The target is a helix-turn-helix transcriptional regulator from Pseudomonadota.

Target sequence: MTTTHFDQLQIAERWGLSPKTLERWRVIGTGPKYIRLPGKVIYRLCDIEAYENECLVSSTAEFRKHTKPSDQPVTTGQS

Starting minibinder sequence: PEKLSEEELKKITALFLFLIMILKADVIKEIKALREKYPENFDQIFDYMVKNIIIPLLKEDDLAEREKRVLRILKAYYEKYIKNQ

Co-folded model of the target and the binder:
Amino acid sequence: MTTTHFDQLQIAERWGLSPKTLERWRVIGTGPKYIRLPGKVIYRLCDIEAYENECLVSSTAEFRKHTKPSDQPVTTGQS
Amino acid sequence: PEKLSEEELKKITALFLFLIMILKADVIKEIKALREKYPENFDQIFDYMVKNIIIPLLKEDDLAEREKRVLRILKAYYEKYIKNQ
């Protein structure tokens, strides 16, 4: 079973942010795309990953140096 | 130097904050990178970010300590180097 939708608290936990930061981004009209329901907001996994990927491309040099564990082609060629 | 549209400002500031707050990039390094990438609009971008994102967030009680520290550093930088008459 794969979770494909998240509420605000789940995304806040994923990113280590307060939900207030996500709310601020929505107020401004930026951040990941979301689905507005009565009294709540839902994020699709695909839209969260798209947003993360957009940010990764912008910071490729720094992000790839620190967060690319798969780069262990030097040390972890086996599974 | 042309002013950036509000849509461009929203995207640039959100990305900047994502790098620092979520990816935990170095604050000073990312400020320098922002100035290098947008030398003519750096002040406009920073002013937008502080007024529309940072100050409103600092009024909230339930931010994590690391979030508050980052936001305060950015606000202090703005006040010292960018907030002009």

Every structure and outcome here is a computed prediction, and none has been confirmed by experiment.

Problem: The binder's Leu23 grazes the target's Ser59 and Phe63, and its Pro56 rests on target Arg24. What do L23M and P56T together do to predicted affinity?

Solution: They reduce it, so the starting design remains the current lead. This candidate cannot be placed reliably on the target, leaving no contacts to explain the loss.

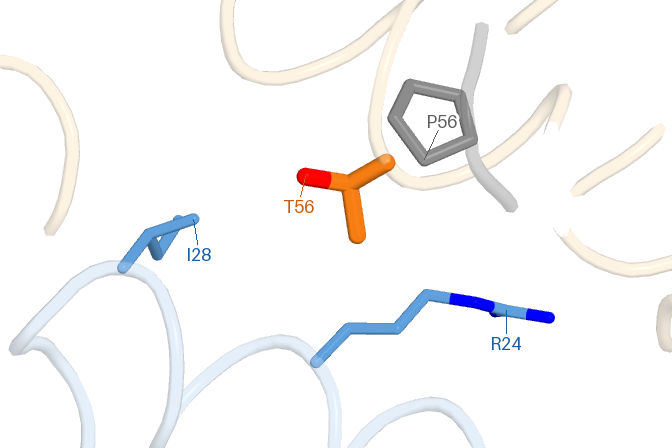
P56T near target Arg24 and Ile28, with the old side chain gray, the new one orange and target residues blue. Here and below, any dashes link polar atoms that lie close in one sampled model; the text counts only contacts that most of the models share.

Problem: Ile22, in the binder's first helix, lies against the target's Trp15, Leu17 and Trp25. If you try I22V, what do you anticipate for binding?

Solution: A predicted improvement, and a new lead. Val22 keeps Trp15 and Leu17, while the binder's Phe18 takes over the contact with Trp25. Trimming a carbon may let these hydrophobic groups settle together more comfortably.

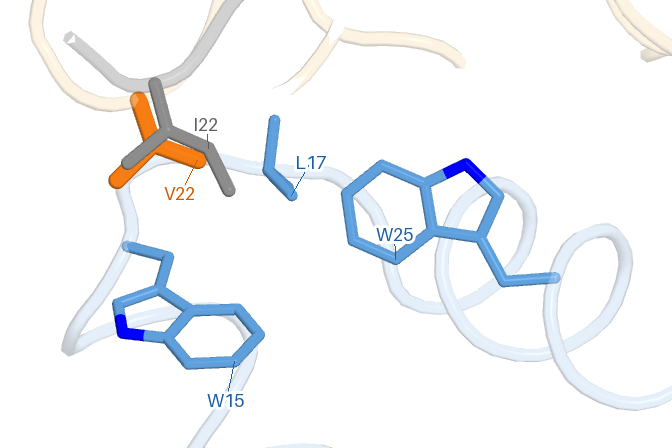
I22V with target Trp15, Leu17 and Trp25.

Problem: Asp62, in a binder loop, only brushes the target's Ser18 and Lys20. Should D62E be considered a gain-of-binding variant?

Solution: No, predicted binding is about the same, and the replacement is dropped. The longer Glu62 does lean on Lys20, but contact between such flexible side chains may be worth little.

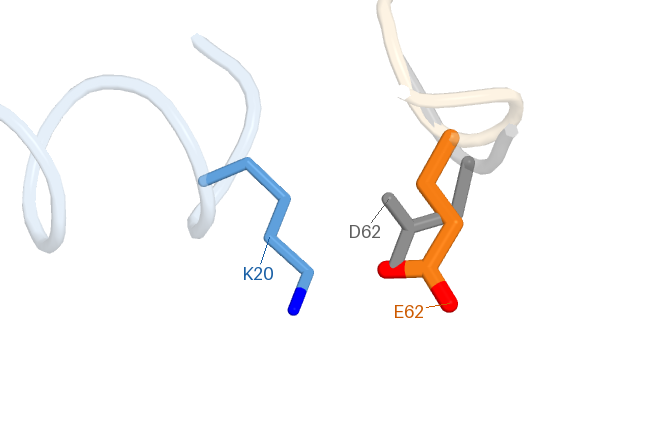
D62E beside target Lys20.

Problem: The binder's first-helix Leu15 sits on target Cys55, and its loop residue Glu60 meets target Lys20. What happens to affinity with L15D and E60D?

Solution: It is predicted to fall, and the current lead stands. Asp60 still reaches Lys20, but Asp15 leaves Cys55 and only skims target Tyr51. Trading hydrophobic packing for a charge is the likelier cause, though neither replacement is tested alone.

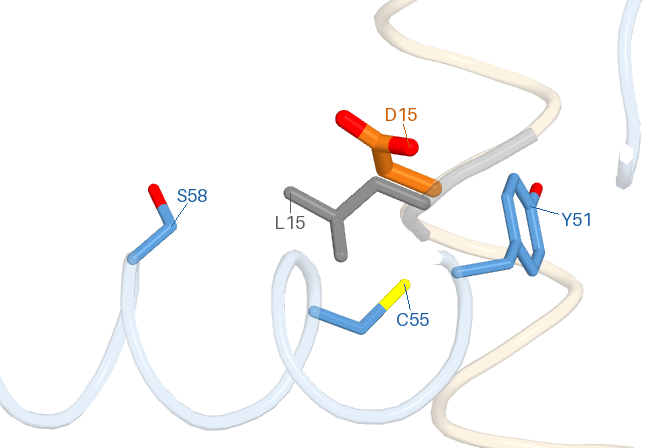
L15D with target Tyr51, Cys55 and Ser58.

Problem: A turn further along that binder helix, Leu19 touches the target's Ser59. What would you expect from L19H?

Solution: Better predicted binding, so this candidate becomes the current lead. His19 keeps Ser59, settles against target Cys55 and hydrogen-bonds to its backbone. A leucine side chain cannot make that bond, which probably accounts for the gain.

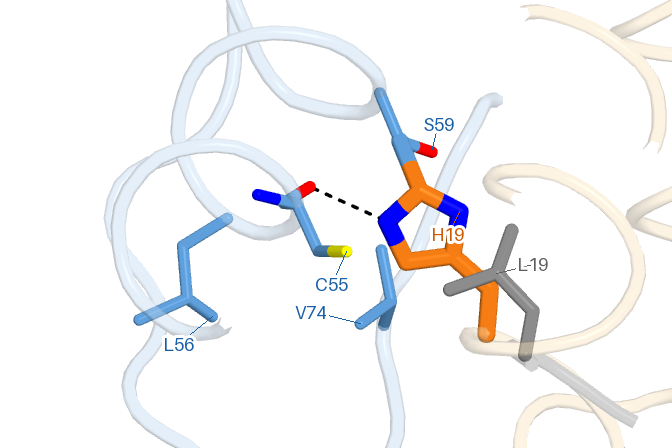
L19H with target Cys55, Leu56, Ser59 and Val74.

Problem: The binder's Lys10 lies along target Ile28 and hydrogen-bonds to its backbone, with a further backbone bond to target Thr30. Binder His19 holds target Cys55 and Ser59. Does K10I with H19F count as a gain in binding?

Solution: No, predicted binding drops sharply, and neither is kept. Ile10 touches Ile28 and Thr30, and Phe19 touches Cys55 and Ser59, but the hydrogen bonds are gone. Hydrophobic contact apparently cannot stand in for them at one or both sites.

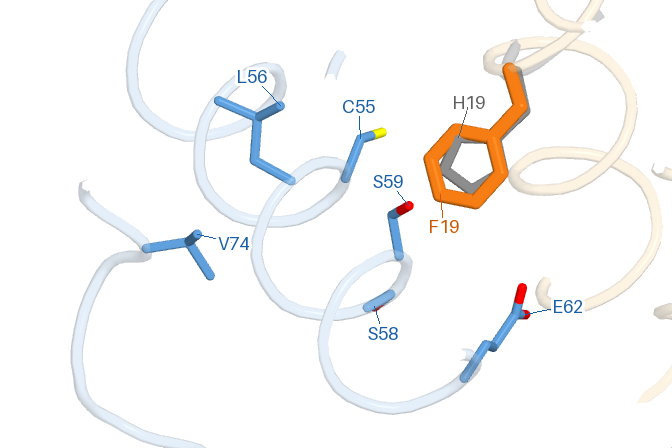
H19F amid target residues including Cys55, Leu56 and Ser59.

Problem: Leu57, in the binder's third helix, nestles among the target's Lys20, Thr21 and Arg24, while binder loop residue Lys24 has no lasting target contact. How do K24T and L57M affect affinity?

Solution: They lower it in the prediction and are discarded. Thr24 also sits idle, and Met57 loses Lys20. The binder shifts, gaining contacts through its Leu15 but losing the bonds from Lys10 to target Thr30 and from His19 to target Cys55. Methionine may fit leucine's niche poorly.

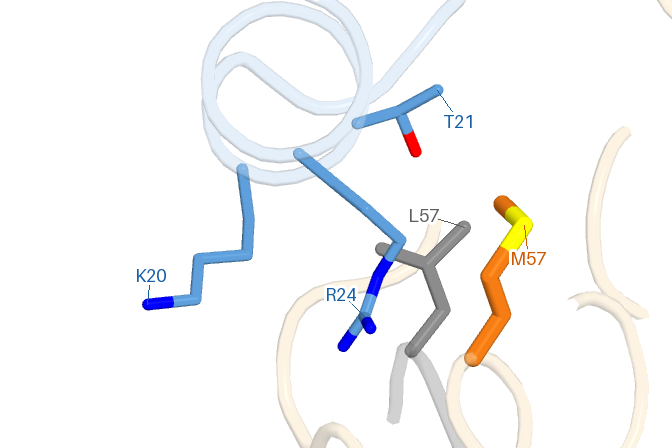
L57M with target Lys20, Thr21 and Arg24.

Problem: The binder's loop residue Leu63 lightly touches the target's Ser18, Lys20 and Thr21. If you try L63N, what outcome do you anticipate?

Solution: A steep decline in predicted binding, so leucine stays. Asn63 finds no stable partner, and the binder moves, losing Lys10's bond to target Thr30 and Glu67's packing against target Ser18. Leu63 may help shape the loop, since its faint target contacts hardly explain so large a loss.

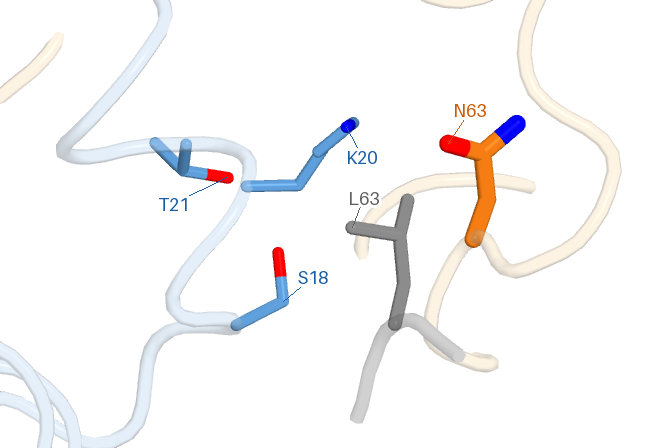
L63N with target Ser18, Lys20 and Thr21.

Problem: The binder's Leu57 contacts target Lys20, Thr21 and Arg24, and its Glu60 shares Lys20. Should L57M with E60V be considered a gain-of-binding variant?

Solution: No, it loses predicted binding and is set aside. Val60 touches Lys20 and Arg24, but Met57 again lets go of Lys20, and a shift pulls binder Pro56 off Arg24. A repeated loss with a different partner casts suspicion on methionine without isolating it.

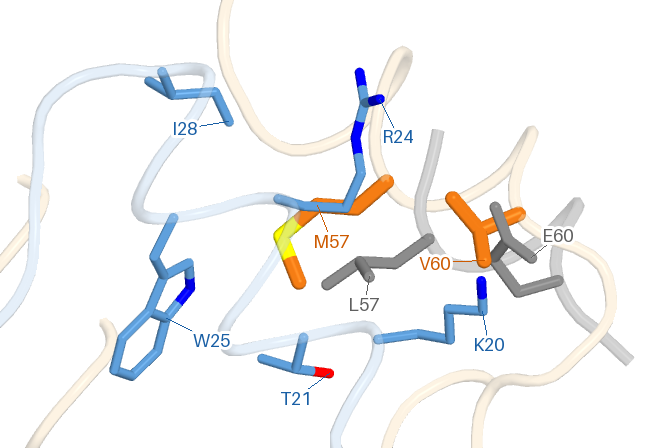
L57M and E60V with target Lys20, Thr21, Arg24, Trp25 and Ile28.

Problem: Glu30, in the binder's second helix, makes no consistent contact with the target. What does E30L do to affinity?

Solution: It leaves predicted affinity about where it is, and the current lead holds. The binder repositions so that its Leu30 and Ala33 meet target Phe63. Extra hydrophobic contact in this region seems to bring no net benefit.

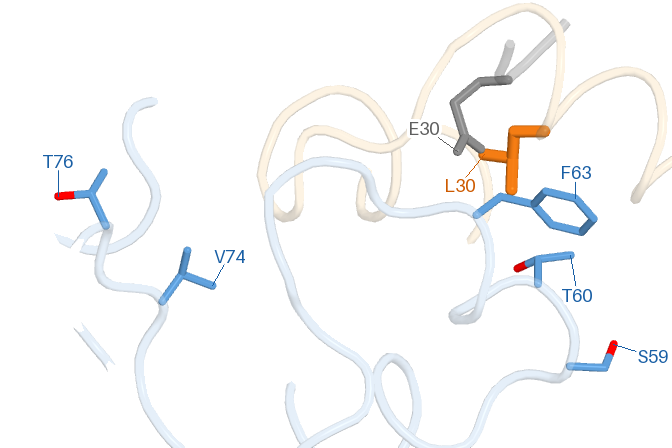
E30L with target Ser59, Thr60, Phe63, Val74 and Thr76.

Problem: The binder's Phe18 sits among target Trp15, Trp25, Tyr51 and Cys55, and its Leu57 among target Lys20, Thr21 and Arg24. What would you anticipate from F18W with L57A?

Solution: A large predicted decline, and neither is carried forward. No reliable bound arrangement emerges, so any explanation is a guess: tryptophan may crowd the aromatic cluster, alanine may leave a gap, or both.

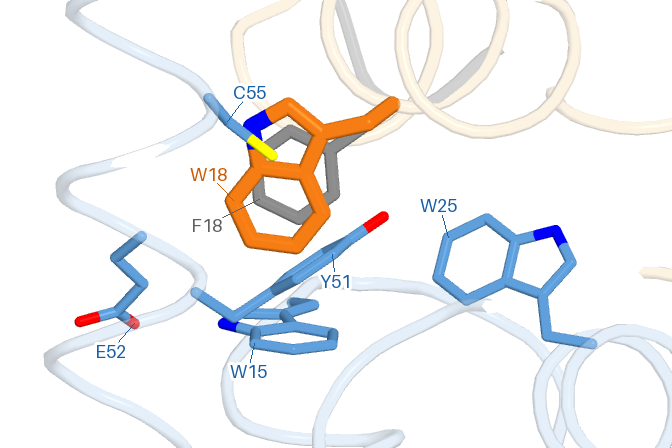
F18W with target Trp15, Trp25, Tyr51, Glu52 and Cys55.

Problem: In the binder's first helix, Ala14 touches target Thr30 and Leu23 now rests on target Leu56. Do A14I and L23K add up to a gain in binding?

Solution: No, computed binding weakens, and the current lead stays. Ile14 reaches target Trp25 as well as Thr30, but binder Lys10 loses its backbone bond to Thr30, and Lys23 scarcely reaches Leu56. Either bulk at position 14 or the weakened hydrophobic contact at 23 could be responsible.

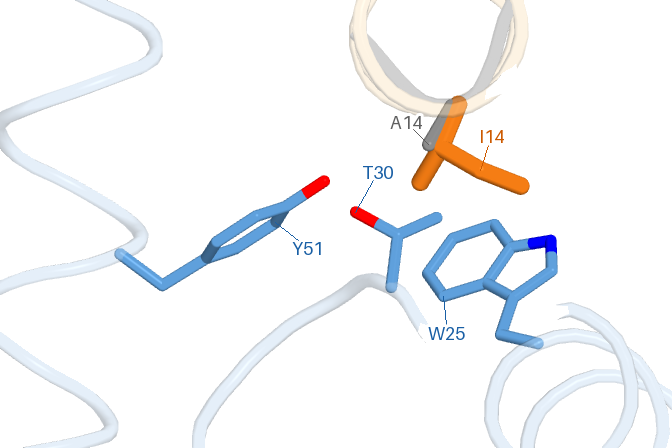
A14I with target Trp25, Thr30 and Tyr51.

Problem: The binder's Val22 lies against target Trp15 and Leu17, while its second-helix Ala33 has no regular target partner. What do V22I and A33P do to affinity?

Solution: They greatly reduce predicted affinity and are dropped. Ile22 reclaims target Trp25 at the expense of binder Phe18, and Pro33 meets target His66 as the binder shifts. This undoes the earlier valine gain, and proline, lacking a backbone NH, may also distort its helix.

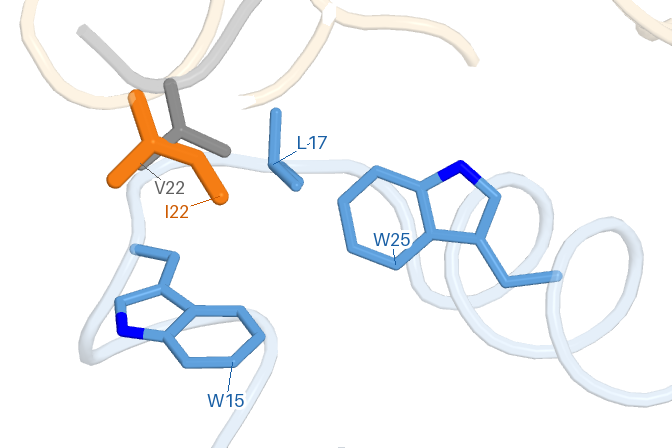
V22I with target Trp15, Leu17 and Trp25.

Problem: The binder's Phe18 contacts target Trp15, Trp25, Tyr51 and Cys55, and its Met21 covers target Leu17. If you try F18T and M21F, what happens to binding?

Solution: It is predicted to be far weaker, leaving the current lead in place. Thr18 keeps Tyr51 and Cys55, even hydrogen-bonding to the tyrosine, but reaches neither tryptophan. Phe21 stays on Leu17 while binder Val22 slides off it. Losing the ring at position 18 is a plausible cause, though Phe21 may contribute.

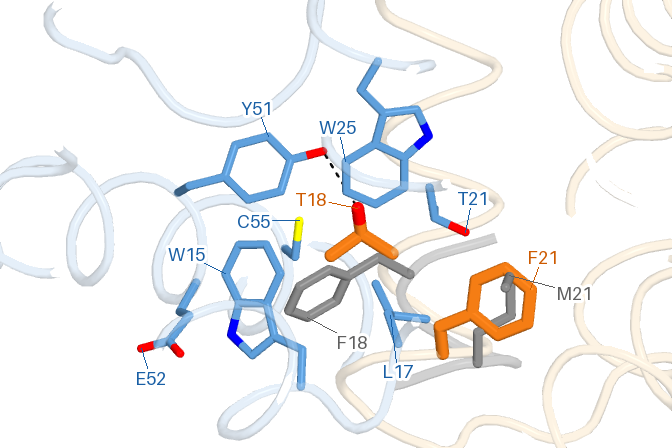
F18T and M21F amid target residues including Trp15, Leu17, Trp25 and Tyr51.

Problem: The binder's Ala14 rests on target Thr30, and its loop residue Ala25 has no persistent target contact. Should A14G with A25E be considered a gain-of-binding variant?

Solution: Yes, the predicted gain is large, and this becomes the current lead. Gly14 makes a backbone hydrogen bond to target Tyr51, and the binder resettles with its Lys11 and Leu15 against target Glu54. Removing a methyl group may let the helix approach more closely. Glu25 has no steady partner, but an indirect contribution cannot be excluded.

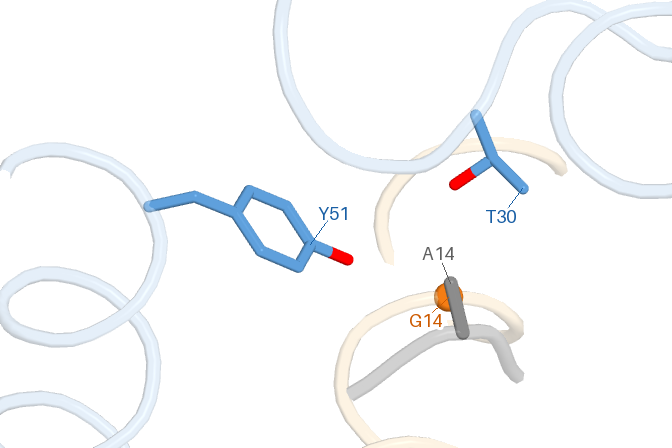
A14G with target Thr30 and Tyr51.

Problem: Arg66, in the binder's fourth helix, hydrogen-bonds to the backbone of target Gly16. How does R66H affect affinity?

Solution: Predicted affinity hardly moves, so arginine is retained. His66 makes the same backbone bond, which suggests that arginine's length and charge matter little here.

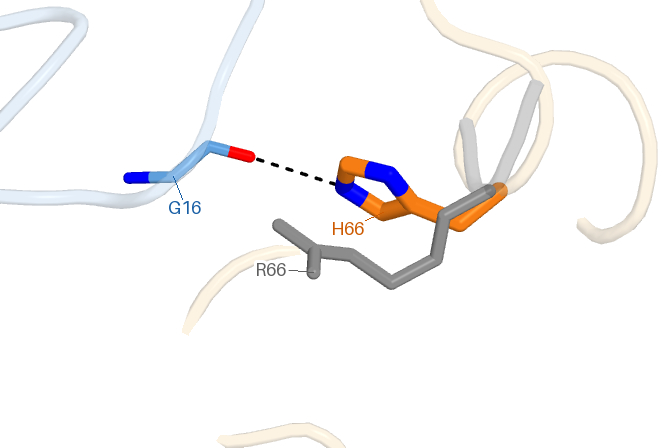
R66H beside target Gly16.

Problem: The binder's Leu15 lies on target Glu54 and Cys55, and its loop residue Ala64 just brushes target Ser18. What do you expect from L15T with A64K?

Solution: An improvement in modelled binding, and both join the current lead. Thr15 keeps Cys55, as the earlier aspartate does not, and Lys64 stretches across target Gly16 and Leu17. That added reach may outweigh binder Phe18 losing target Trp25, though the credit cannot be divided between the replacements.

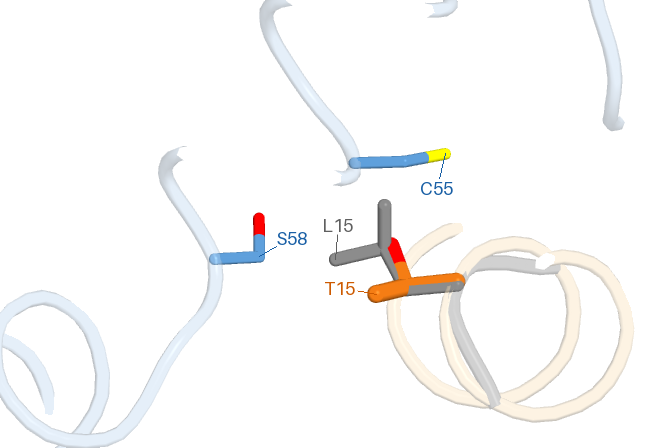
L15T with target Cys55 and Ser58, the old binder overlaid on the new pose.

Problem: Binder Asn52 makes a backbone hydrogen bond to target Arg24. Binder Glu67, in the fourth helix, touches target Leu17 and Ser18 and hydrogen-bonds to Ser18 and Thr21. Is N52M with E67R a gain-of-binding variant?

Solution: No, it loses heavily in predicted binding and is not kept. Met52 touches target Ile28, while Arg67 abandons glutamate's hydrogen bonds and lands beside Arg24. Binder Lys64 loses its contacts too. The broken bonds and neighboring positive charges probably both hurt.

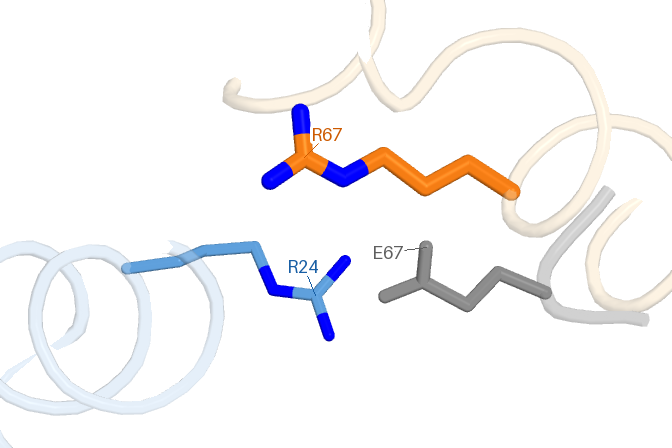
E67R with target Arg24, the old binder overlaid on the new pose.

Problem: The binder's Leu57 sits against target Lys20, Thr21 and Arg24, and its Glu67 bonds to target Ser18 and Thr21. What do L57I and E67P do to affinity?

Solution: They cut predicted affinity sharply, and the current lead stands. Ile57 keeps only Arg24, Pro67 merely grazes target Gly16, and binder Asn52 loses its bond to Arg24. Glutamate's hydrogen bonds again look important, although isoleucine's different branching may share the blame.

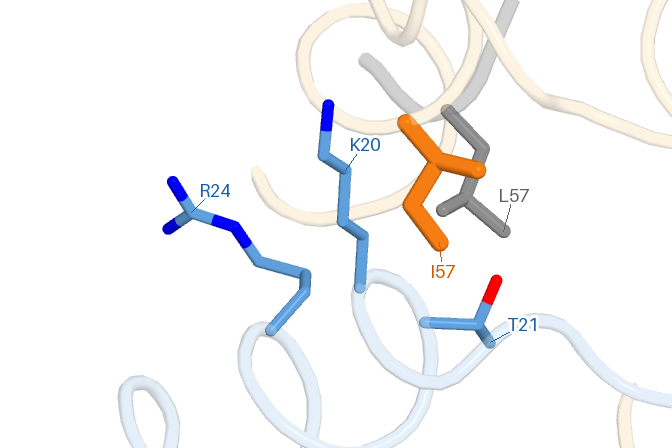
L57I with target Lys20, Thr21 and Arg24.

The best design overall carries A14G, L15T, L19H, I22V, A25E and A64K. Its interface is modelled with confidence, and it is predicted to bind far better than the starting design.

Final sequence: PEKLSEEELKKITGTFLFHIMVLKEDVIKEIKALREKYPENFDQIFDYMVKNIIIPLLKEDDLKEREKRVLRILKAYYEKYIKNQ

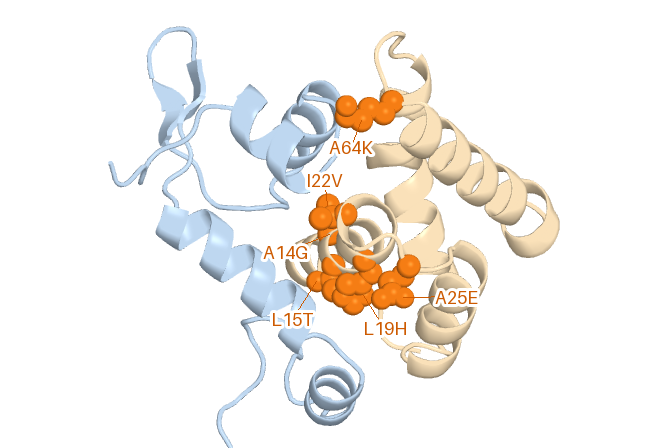
The final complex, with the target pale blue, the binder pale orange and side chains that differ from the start as orange spheres.

What does this target want from a binder? The predictions favor a first helix that fits closely against the target's Trp15, Leu17, Tyr51 and Cys55. On the binder, that means phenylalanine at 18, methionine at 21, compact valine at 22, and hydrogen bonds to the target backbone from Lys10 and His19. Val22 and His19 each help as single replacements, whereas the support for tiny Gly14 and uncharged Thr15 comes from paired changes.

Along the target's stretch from Gly16 to Arg24, the predictions favor a binder with leucine at 57 and 63, a long lysine at 64, and glutamate at 67 to hydrogen-bond with target Ser18 and Thr21. Of these positions, only 63 is tested alone.

The candidates that fare worse suggest what to avoid in the binder: extra bulk at 14 or 22, a negative charge at 15, resizing Phe18, reshaping Leu57, a polar residue at 63, a positive charge at 67 and new prolines in helices. Throughout, the predictions tend to reward a close fit with intact hydrogen bonds more than added hydrophobic surface.